Target, a DUF6985 domain-containing protein from Mycobacteriales: MTDTVLGAIAYSEPGGWEGTYTILFVGREVTVRMALGGWDEADRVEPVQRDAVEQFSARRAELCAQADDALYAEYLRRQPELREQFGDDADRLMPIIDGMEGLSDLVTPDFFQVPLPRRGSTDRVVALTYNCSWDVELGLAVKFVNEAVAEVGPQNIVL

Starting minibinder, 82 residues: MSFDEALDEFMDELVELAKEYREALERGDEEAVRELAEEQYRLAERIVESYPGDDPPELRYRLELAIYQLRRRIEDRHRAAR

The predicted pose of the binder on its target:
Amino acid sequence: MTDTVLGAIAYSEPGGWEGTYTILFVGREVTVRMALGGWDEADRVEPVQRDAVEQFSARRAELCAQADDALYAEYLRRQPELREQFGDDADRLMPIIDGMEGLSDLVTPDFFQVPLPRRGSTDRVVALTYNCSWDVELGLAVKFVNEAVAEVGPQNIVL
Amino acid sequence: MSFDEALDEFMDELVELAKEYREALERGDEEAVRELAEEQYRLAERIVESYPGDDPPELRYRLELAIYQLRRRIEDRHRAAR
């Protein structure tokens, strides 16, 4: 199906409605998969999910830049602990870097996610998810609530 | 146990199974891969069965979504490394 805000989307079990979205990552456009949560094909994308995409898109450059900043801050926050845990692998997995440009070798965009709203919630939620070198199972996500960064952490923060 | 507590308990256990799954996949142990994949769904069922709240289908949806997303990430990385 095609939507004026979402573009071409198709239902794909179990991920929900899937399409594409172009984000900015470290100043570069990157087209990623978009997933709008929904628990069966009979459900349509919720109005609040569509609104979340629309509002994010209206401020895309600003919000993607905030995501970059949030990723870098999270990297710096976790670095002492994780470097100690990685030992001899620390320089490979979590190098000391001088800015977000260095992080782009370790983190790659994965999805633009619009989760199914929690029961009773009217919040617009968007998460940018990433693969990262230090957590291959869970990766990393920047969760926006109502166009403000709410949380940075592994993918379970989006669920 | 709240909805979020059930989800957190699930994710704590799922991560450990996922590490074993990734290791089995990397060593080519097809039997272990199948067994560990099935264990992830059995874990989800146990969490849903123990959840006292009034929205078990939503919990099941989110637990199964977590399994899907995590396995896709592991499998994509494994495929790219070959």
């Amino acid at each position: 199906m095609t939507d004026t805000v979402l573009g071409a989307i198709a239902y794909s079990e179990p991920g929900g409605w899937e399409g594409t979205y172009t984000i900015l990552f470290v100043g570069r456009e990157v087209t990623v998969r978009m997933a709008l949560g929904g628990w069966d094909e009979a459900d349509r994308v919720e109005p609040v999910q569509r609104d979340a995409v629309e509002q994010f898109s209206a401020r895309r450059a600003e919000l993607c830049a905030q995501a970059d900043d949030a990723l870098y801050a999270e990297y710096l926050r976790r670095q002492p602990e994780l470097r100690e845990q990685f030992g001899d692998d620390a320089d490979r997995l979590m190098p000391i870097i001088d800015g977000m440009e260095g992080l782009s070798d370790l983190v790659t965009p994965d999805f633009f996610q619009v989760p199914l709203p929690r029961r009773g919630s009217t919040d617009r939620v968007v998460a940018l998810t990433y693969n990262c070198s230090w957590d291959v199972e869970l990766g990393l996500a920047v969760k926006f609530v109502n166009e403000a960064v709410a949380e940075v952490g592994p993918q379970n923060i989006v669920l | 146990m709240s909805f979020d507590e059930a989800l957190d308990e699930f994710m704590d256990e799922l991560v450990e199974l996922a590490k074993e799954y990734r290791e089995a996949l990397e060593r080519g142990d097809e039997e272990a891969v199948r067994e560990l994949a099935e264990e992830q769904y059995r874990l989800a069922e146990r969490i849903v069965e123990s959840y006292p709240g009034d929205d078990p289908p939503e919990l099941r949806y989110r637990l199964e979504l977590a399994i899907y997303q995590l396995r896709r990430r592991i499998e994509d990385r494994h495929r790219a490394a070959r």

Binder helices 1 and 3 cover a site made largely of loops and strands. The target presents an acidic region (D110, E137), basic side chains (R33, R118, R119) and nonpolar surfaces (P14, W39, L138, L159).

Each trial mutates the reference, the best design so far. All structures and effects are computed, and none is confirmed by experiment.

## Trial 1

A18->L/R22->E/A66->K/L70->F has a strongly negative predicted effect. No reliable pose emerges, so only the old contacts offer clues. Binder R22 forms a salt bridge with target E137, which glutamate would probably repel, and lysine at binder position 66 would put a charge against the target's nonpolar L159.

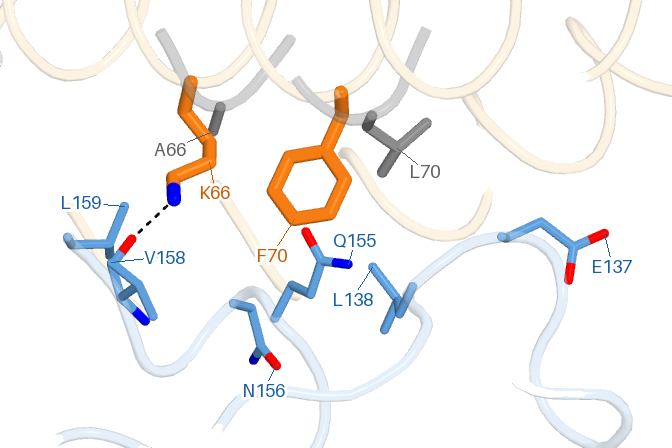
L70->F and A66->K near target E137, L138 and L159, with old side chains gray, new ones orange and target residues blue. Each close-up shows one of several predicted models, with close polar atoms joined by dashes; some don't hold up in repeat predictions, and the text doesn't count them.

## Trial 2

For F3->W/D4->T/A66->M/Y68->N, the predicted effect is strongly negative. Binder W3 still lies against target R118, but T4 gives up the salt bridge to it. Binder N68 keeps target P14 and loses G15, a flat surface that likely suits an aromatic ring. These losses may outweigh the wider reach of binder M66, which adds target Q155 and N156.

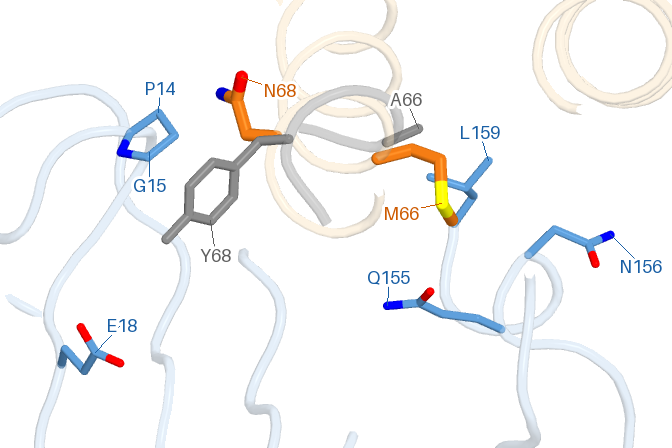
A66->M and Y68->N with target P14, G15, N156 and L159.

## Trial 3

M11->L/R72->K/R77->K gives a large negative predicted effect. Binder L11 and K77 keep their partners, whereas K72 loses the salt bridge to target D110 and the packing on F111 while staying near the positive R33. Arginine's broad, flat head may provide a fit that charge alone cannot.

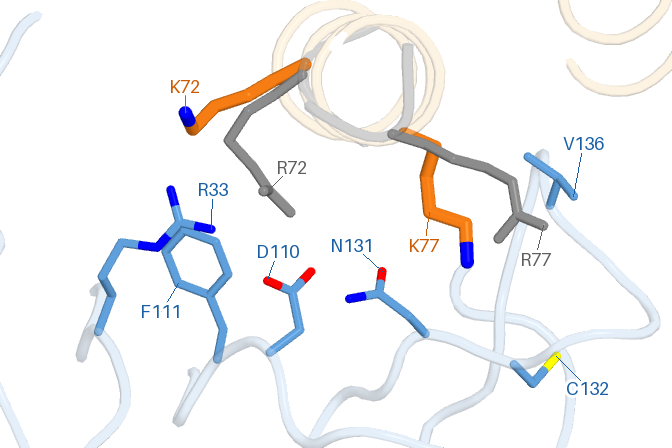
R72->K and R77->K with target R33, D110, F111 and V136.

## Trial 4

The predicted effect of S2->T/I74->V/D76->E is positive, and all three mutations enter the reference. Binder T2 has no lasting target contact, V74 still rests on target E137, and E76 keeps the salt bridge to target R33 while approaching the like-charged D110. These contacts do not explain the gain.

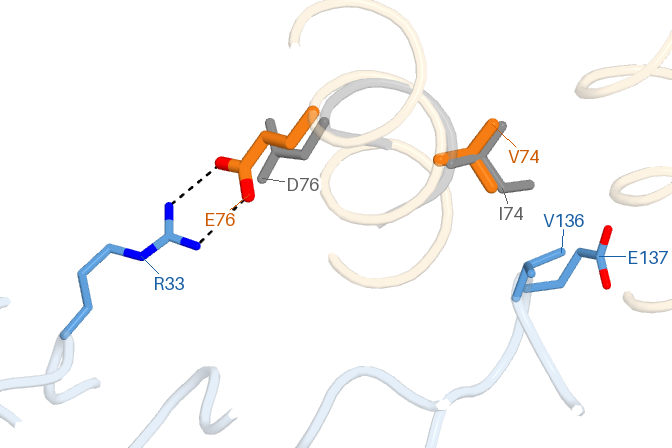
I74->V and D76->E beside target R33, V136 and E137.

## Trial 5

With L7->I/R22->E/R73->E, the predicted effect is strongly negative, and the binder cannot be placed with confidence. In the reference, binder R22 pairs with target E137, while binder R73 pairs with target D110 and hydrogen-bonds to N131, Q155 and the Y130 backbone. Reversing both charges probably turns attraction into repulsion.

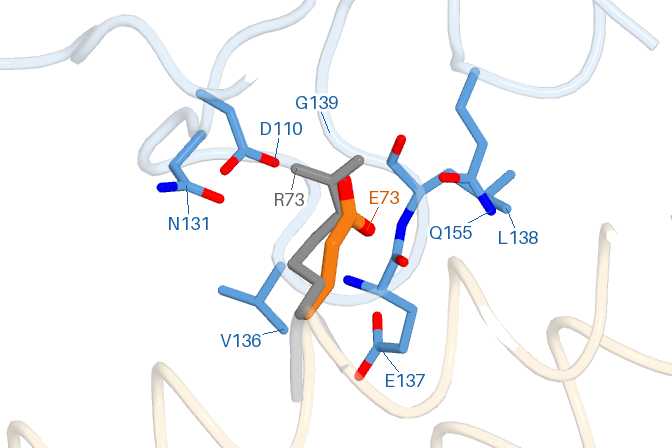
R73->E overlaid on the reference pose, near target D110, N131, E137 and Q155.

## Trial 6

D55->E/P57->D/R62->H/R77->A is strongly negative in predicted effect. Binder H62 lacks arginine's hydrogen bonds to the target backbone at L116 and P117, plausibly because it is too short. Binder E55 loses the salt bridge to target R119 and A77 only grazes target V136, although binder D57 stays on target W39.

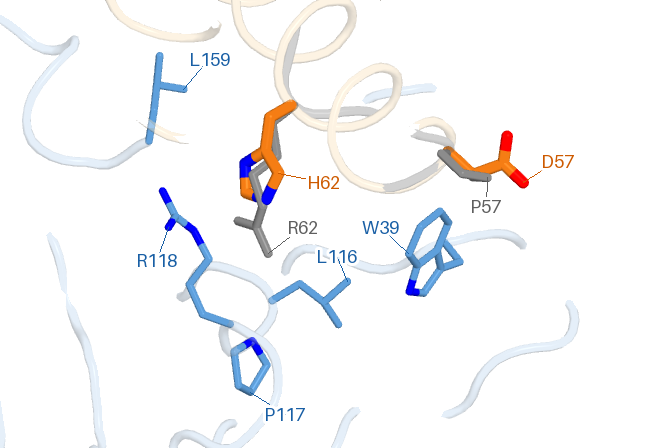
R62->H and P57->D with target W39, L116, P117 and R118.

## Trial 7

F3->K/V15->F/K19->R produces a large negative predicted effect and leaves the pose uncertain. Binder F3 normally lies against target R118, which lysine could repel. Phenylalanine may also be too bulky where binder V15 meets target L138.

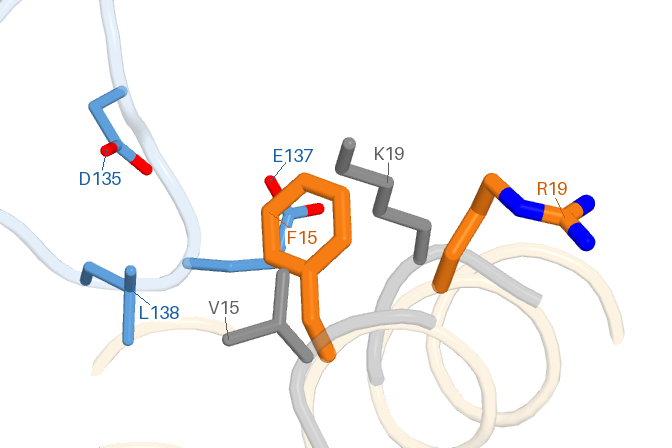
V15->F and K19->R near target D135, E137 and L138.

## Trial 8

For K19->E/Q69->M/E76->K, the predicted effect is negative. Binder M69 gains packing on target Q155, but K76 loses the salt bridge to target R33, and E19 brings a like charge to target E137. Binder R73 also trades its backbone hydrogen bond from target Y130 to L138. Poorer charge matching is a plausible cause.

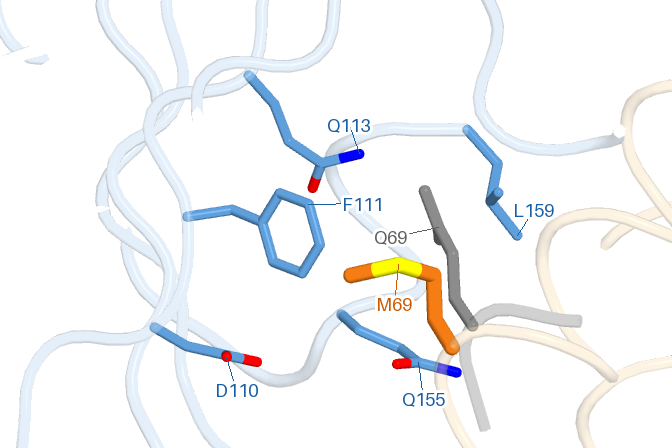
Q69->M among target Q113, Q155 and L159.

## Trial 9

The predicted effect of L7->A/L70->V/R73->M is strongly negative. Binder M73 packs against target N131, L138 and Q155 but makes none of arginine's polar bonds, suggesting that filling this space is not enough. Binder V70 loosens from target E137, while A7 settles against target L159.

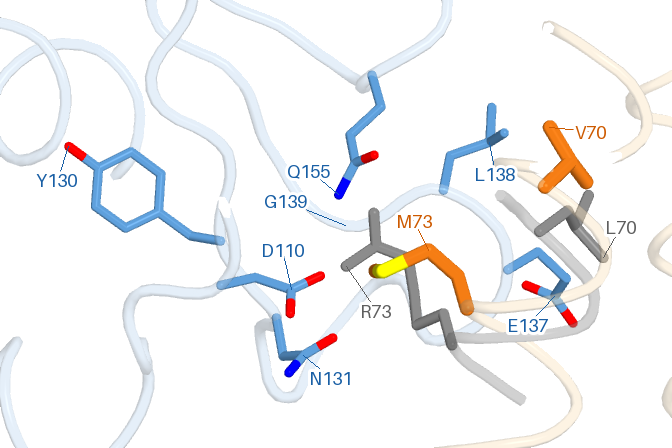
R73->M and L70->V with target D110, N131, E137 and L138.

## Trial 10

V15->L/D55->R/Q69->L/R73->Q has a strongly negative predicted effect, with no dependable pose. The reference pairs binder D55 with target R119 and binder R73 with target D110. Arginine at 55 would face a like charge, and neutral glutamine at 73 cannot form a salt bridge.

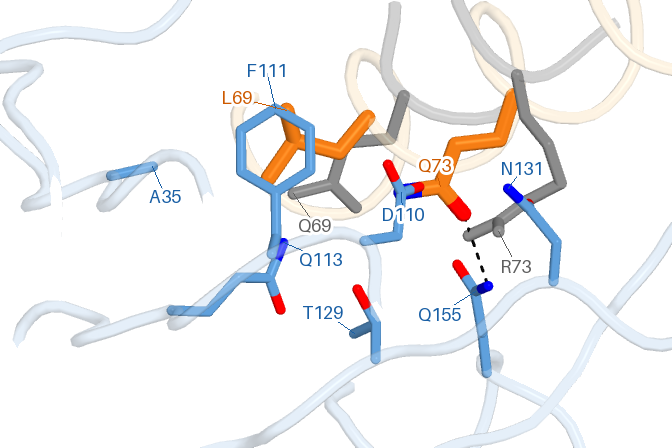
R73->Q and Q69->L near target D110, Q113, N131 and Q155.

## Trial 11

With R22->A/L65->K/R77->D comes a large negative predicted effect, and the binding mode is unresolved. Binder A22 cannot bridge to target E137, and D77 would add an acid beside the same loop. Binder L65 only skims target P14, G15 and L159, but lysine there may be partly buried without a countercharge.

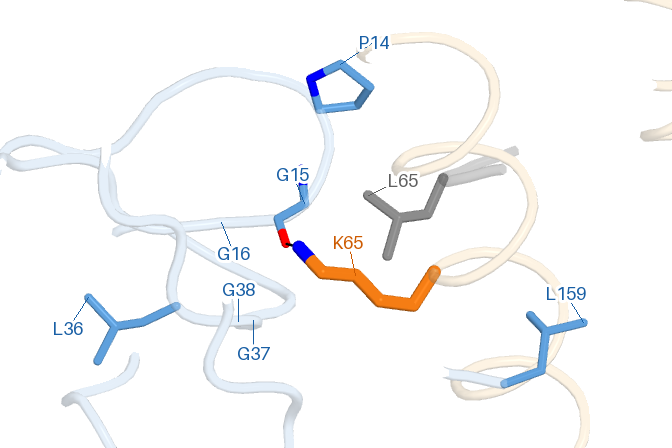
L65->K beside target P14, G15 and L159.

## Trial 12

For F3->N/R22->M/R62->L, the predicted effect is strongly negative. No trustworthy complex is available to inspect. Leucine cannot reproduce the side-chain hydrogen bonds from binder R62 to the target's L116 and P117 backbone, and methionine cannot pair with target E137, so separate parts of the interface probably weaken together.

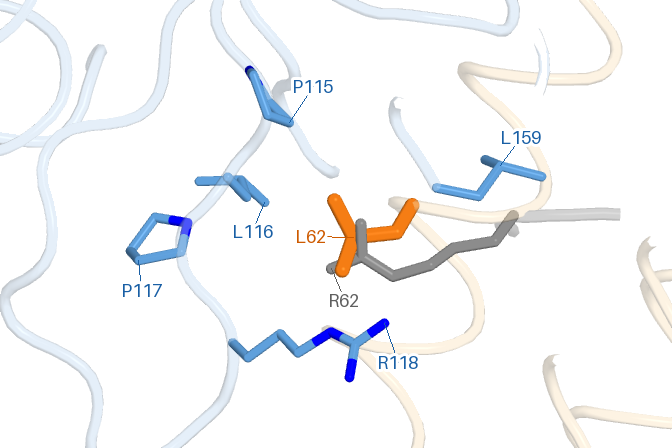
R62->L near target L116, P117 and R118.

## Trial 13

A18->G/Y68->I/R77->H yields a strongly negative predicted effect and no clear placement. Glycine may destabilize binder helix 1 where it meets target E137, and isoleucine may cover target P14 and G15 less well than the tyrosine ring does.

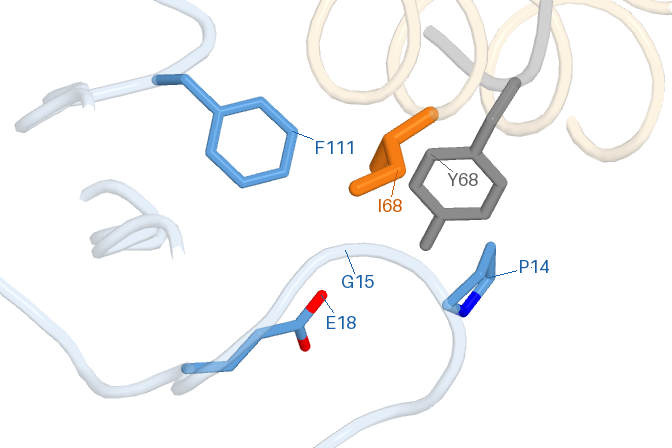
Y68->I with target P14, G15, E18 and F111.

## Trial 14

The predicted effect of D4->H/K19->Q/R73->Q is strongly negative. Binder Q73 hydrogen-bonds to target Q155 and the V136 backbone but loses the salt bridge to D110. The bridges from binder positions 4 and 55 to target R118 and R119 also disappear. Neutral hydrogen bonds seem a poor substitute for these charge pairs.

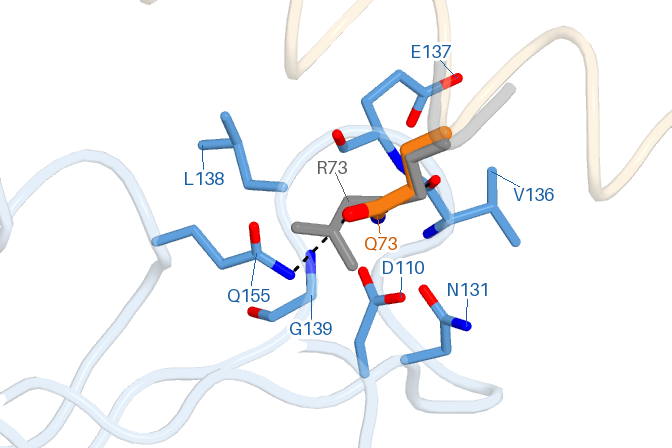
R73->Q among target D110, V136 and Q155.

## Trial 15

A18->I/E58->D/A66->M/R77->Q has a positive predicted effect and becomes the reference. Binder M66 extends its packing from target L159 to N156, and Q77 adds a hydrogen bond to the target's V136 backbone. Binder I18 and D58 stay on target E137 and W39, respectively. Fuller packing and the new bond may both help, but no mutation is isolated, and M66 also appears in the unfavorable trial 2.

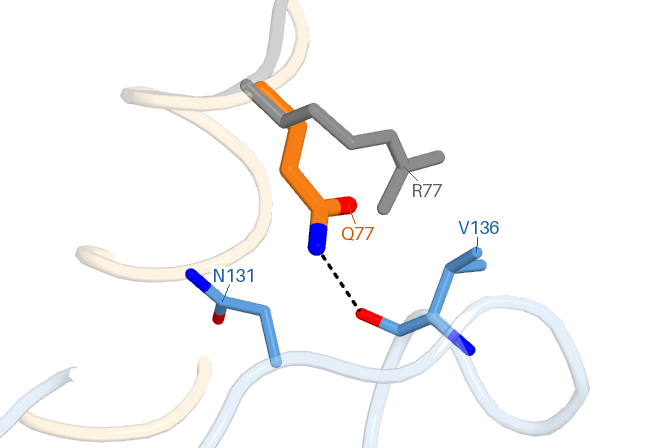
R77->Q beside target N131 and V136.

## Final design

The best design carries S2->T/I74->V/D76->E from trial 4 and A18->I/E58->D/A66->M/R77->Q from trial 15: MTFDEALDEFMDELVELIKEYREALERGDEEAVRELAEEQYRLAERIVESYPGDDPPDLRYRLELMIYQLRRRVEEQHRAAR

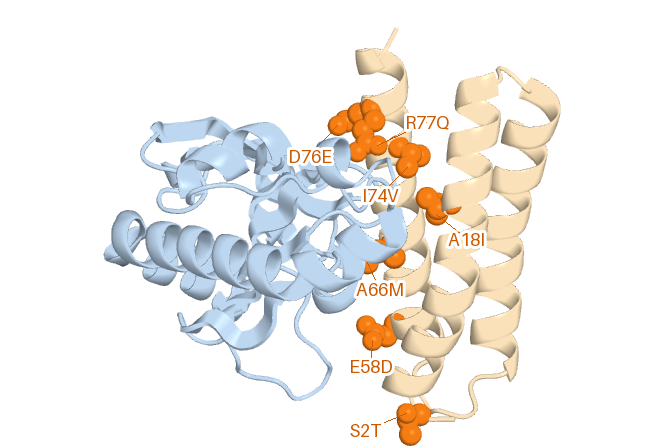
The whole final complex, with the target pale blue, the binder pale orange and side chains that differ from the start as orange spheres.

## What the target wants

Because mutations always come in groups, preferences at single positions are inferences. The predictions most consistently favor arginine facing the target's acidic region: binder R73 on target D110 and its polar neighbors, and binder R22 on target E137. They also favor binder R72 by target D110 and F111, and binder R62 on the target's L116 and P117 backbone. Acids suit binder positions 4, 55 and 76, opposite target R118, R119 and R33.

Around these charges, the favored design places aromatic F3, Y61 and Y68 on the target loops at R118, G38 and P14. Its nonpolar M11 and M66 cover target L159, its compact V15 meets target L138, and its Q77 offers an amide to the target's V136 backbone.

The predictions argue against reversing paired charges, replacing binder R22, R62, R72 or R73, giving up the ring at binder position 68, and putting lysine against the target's nonpolar surface around L159.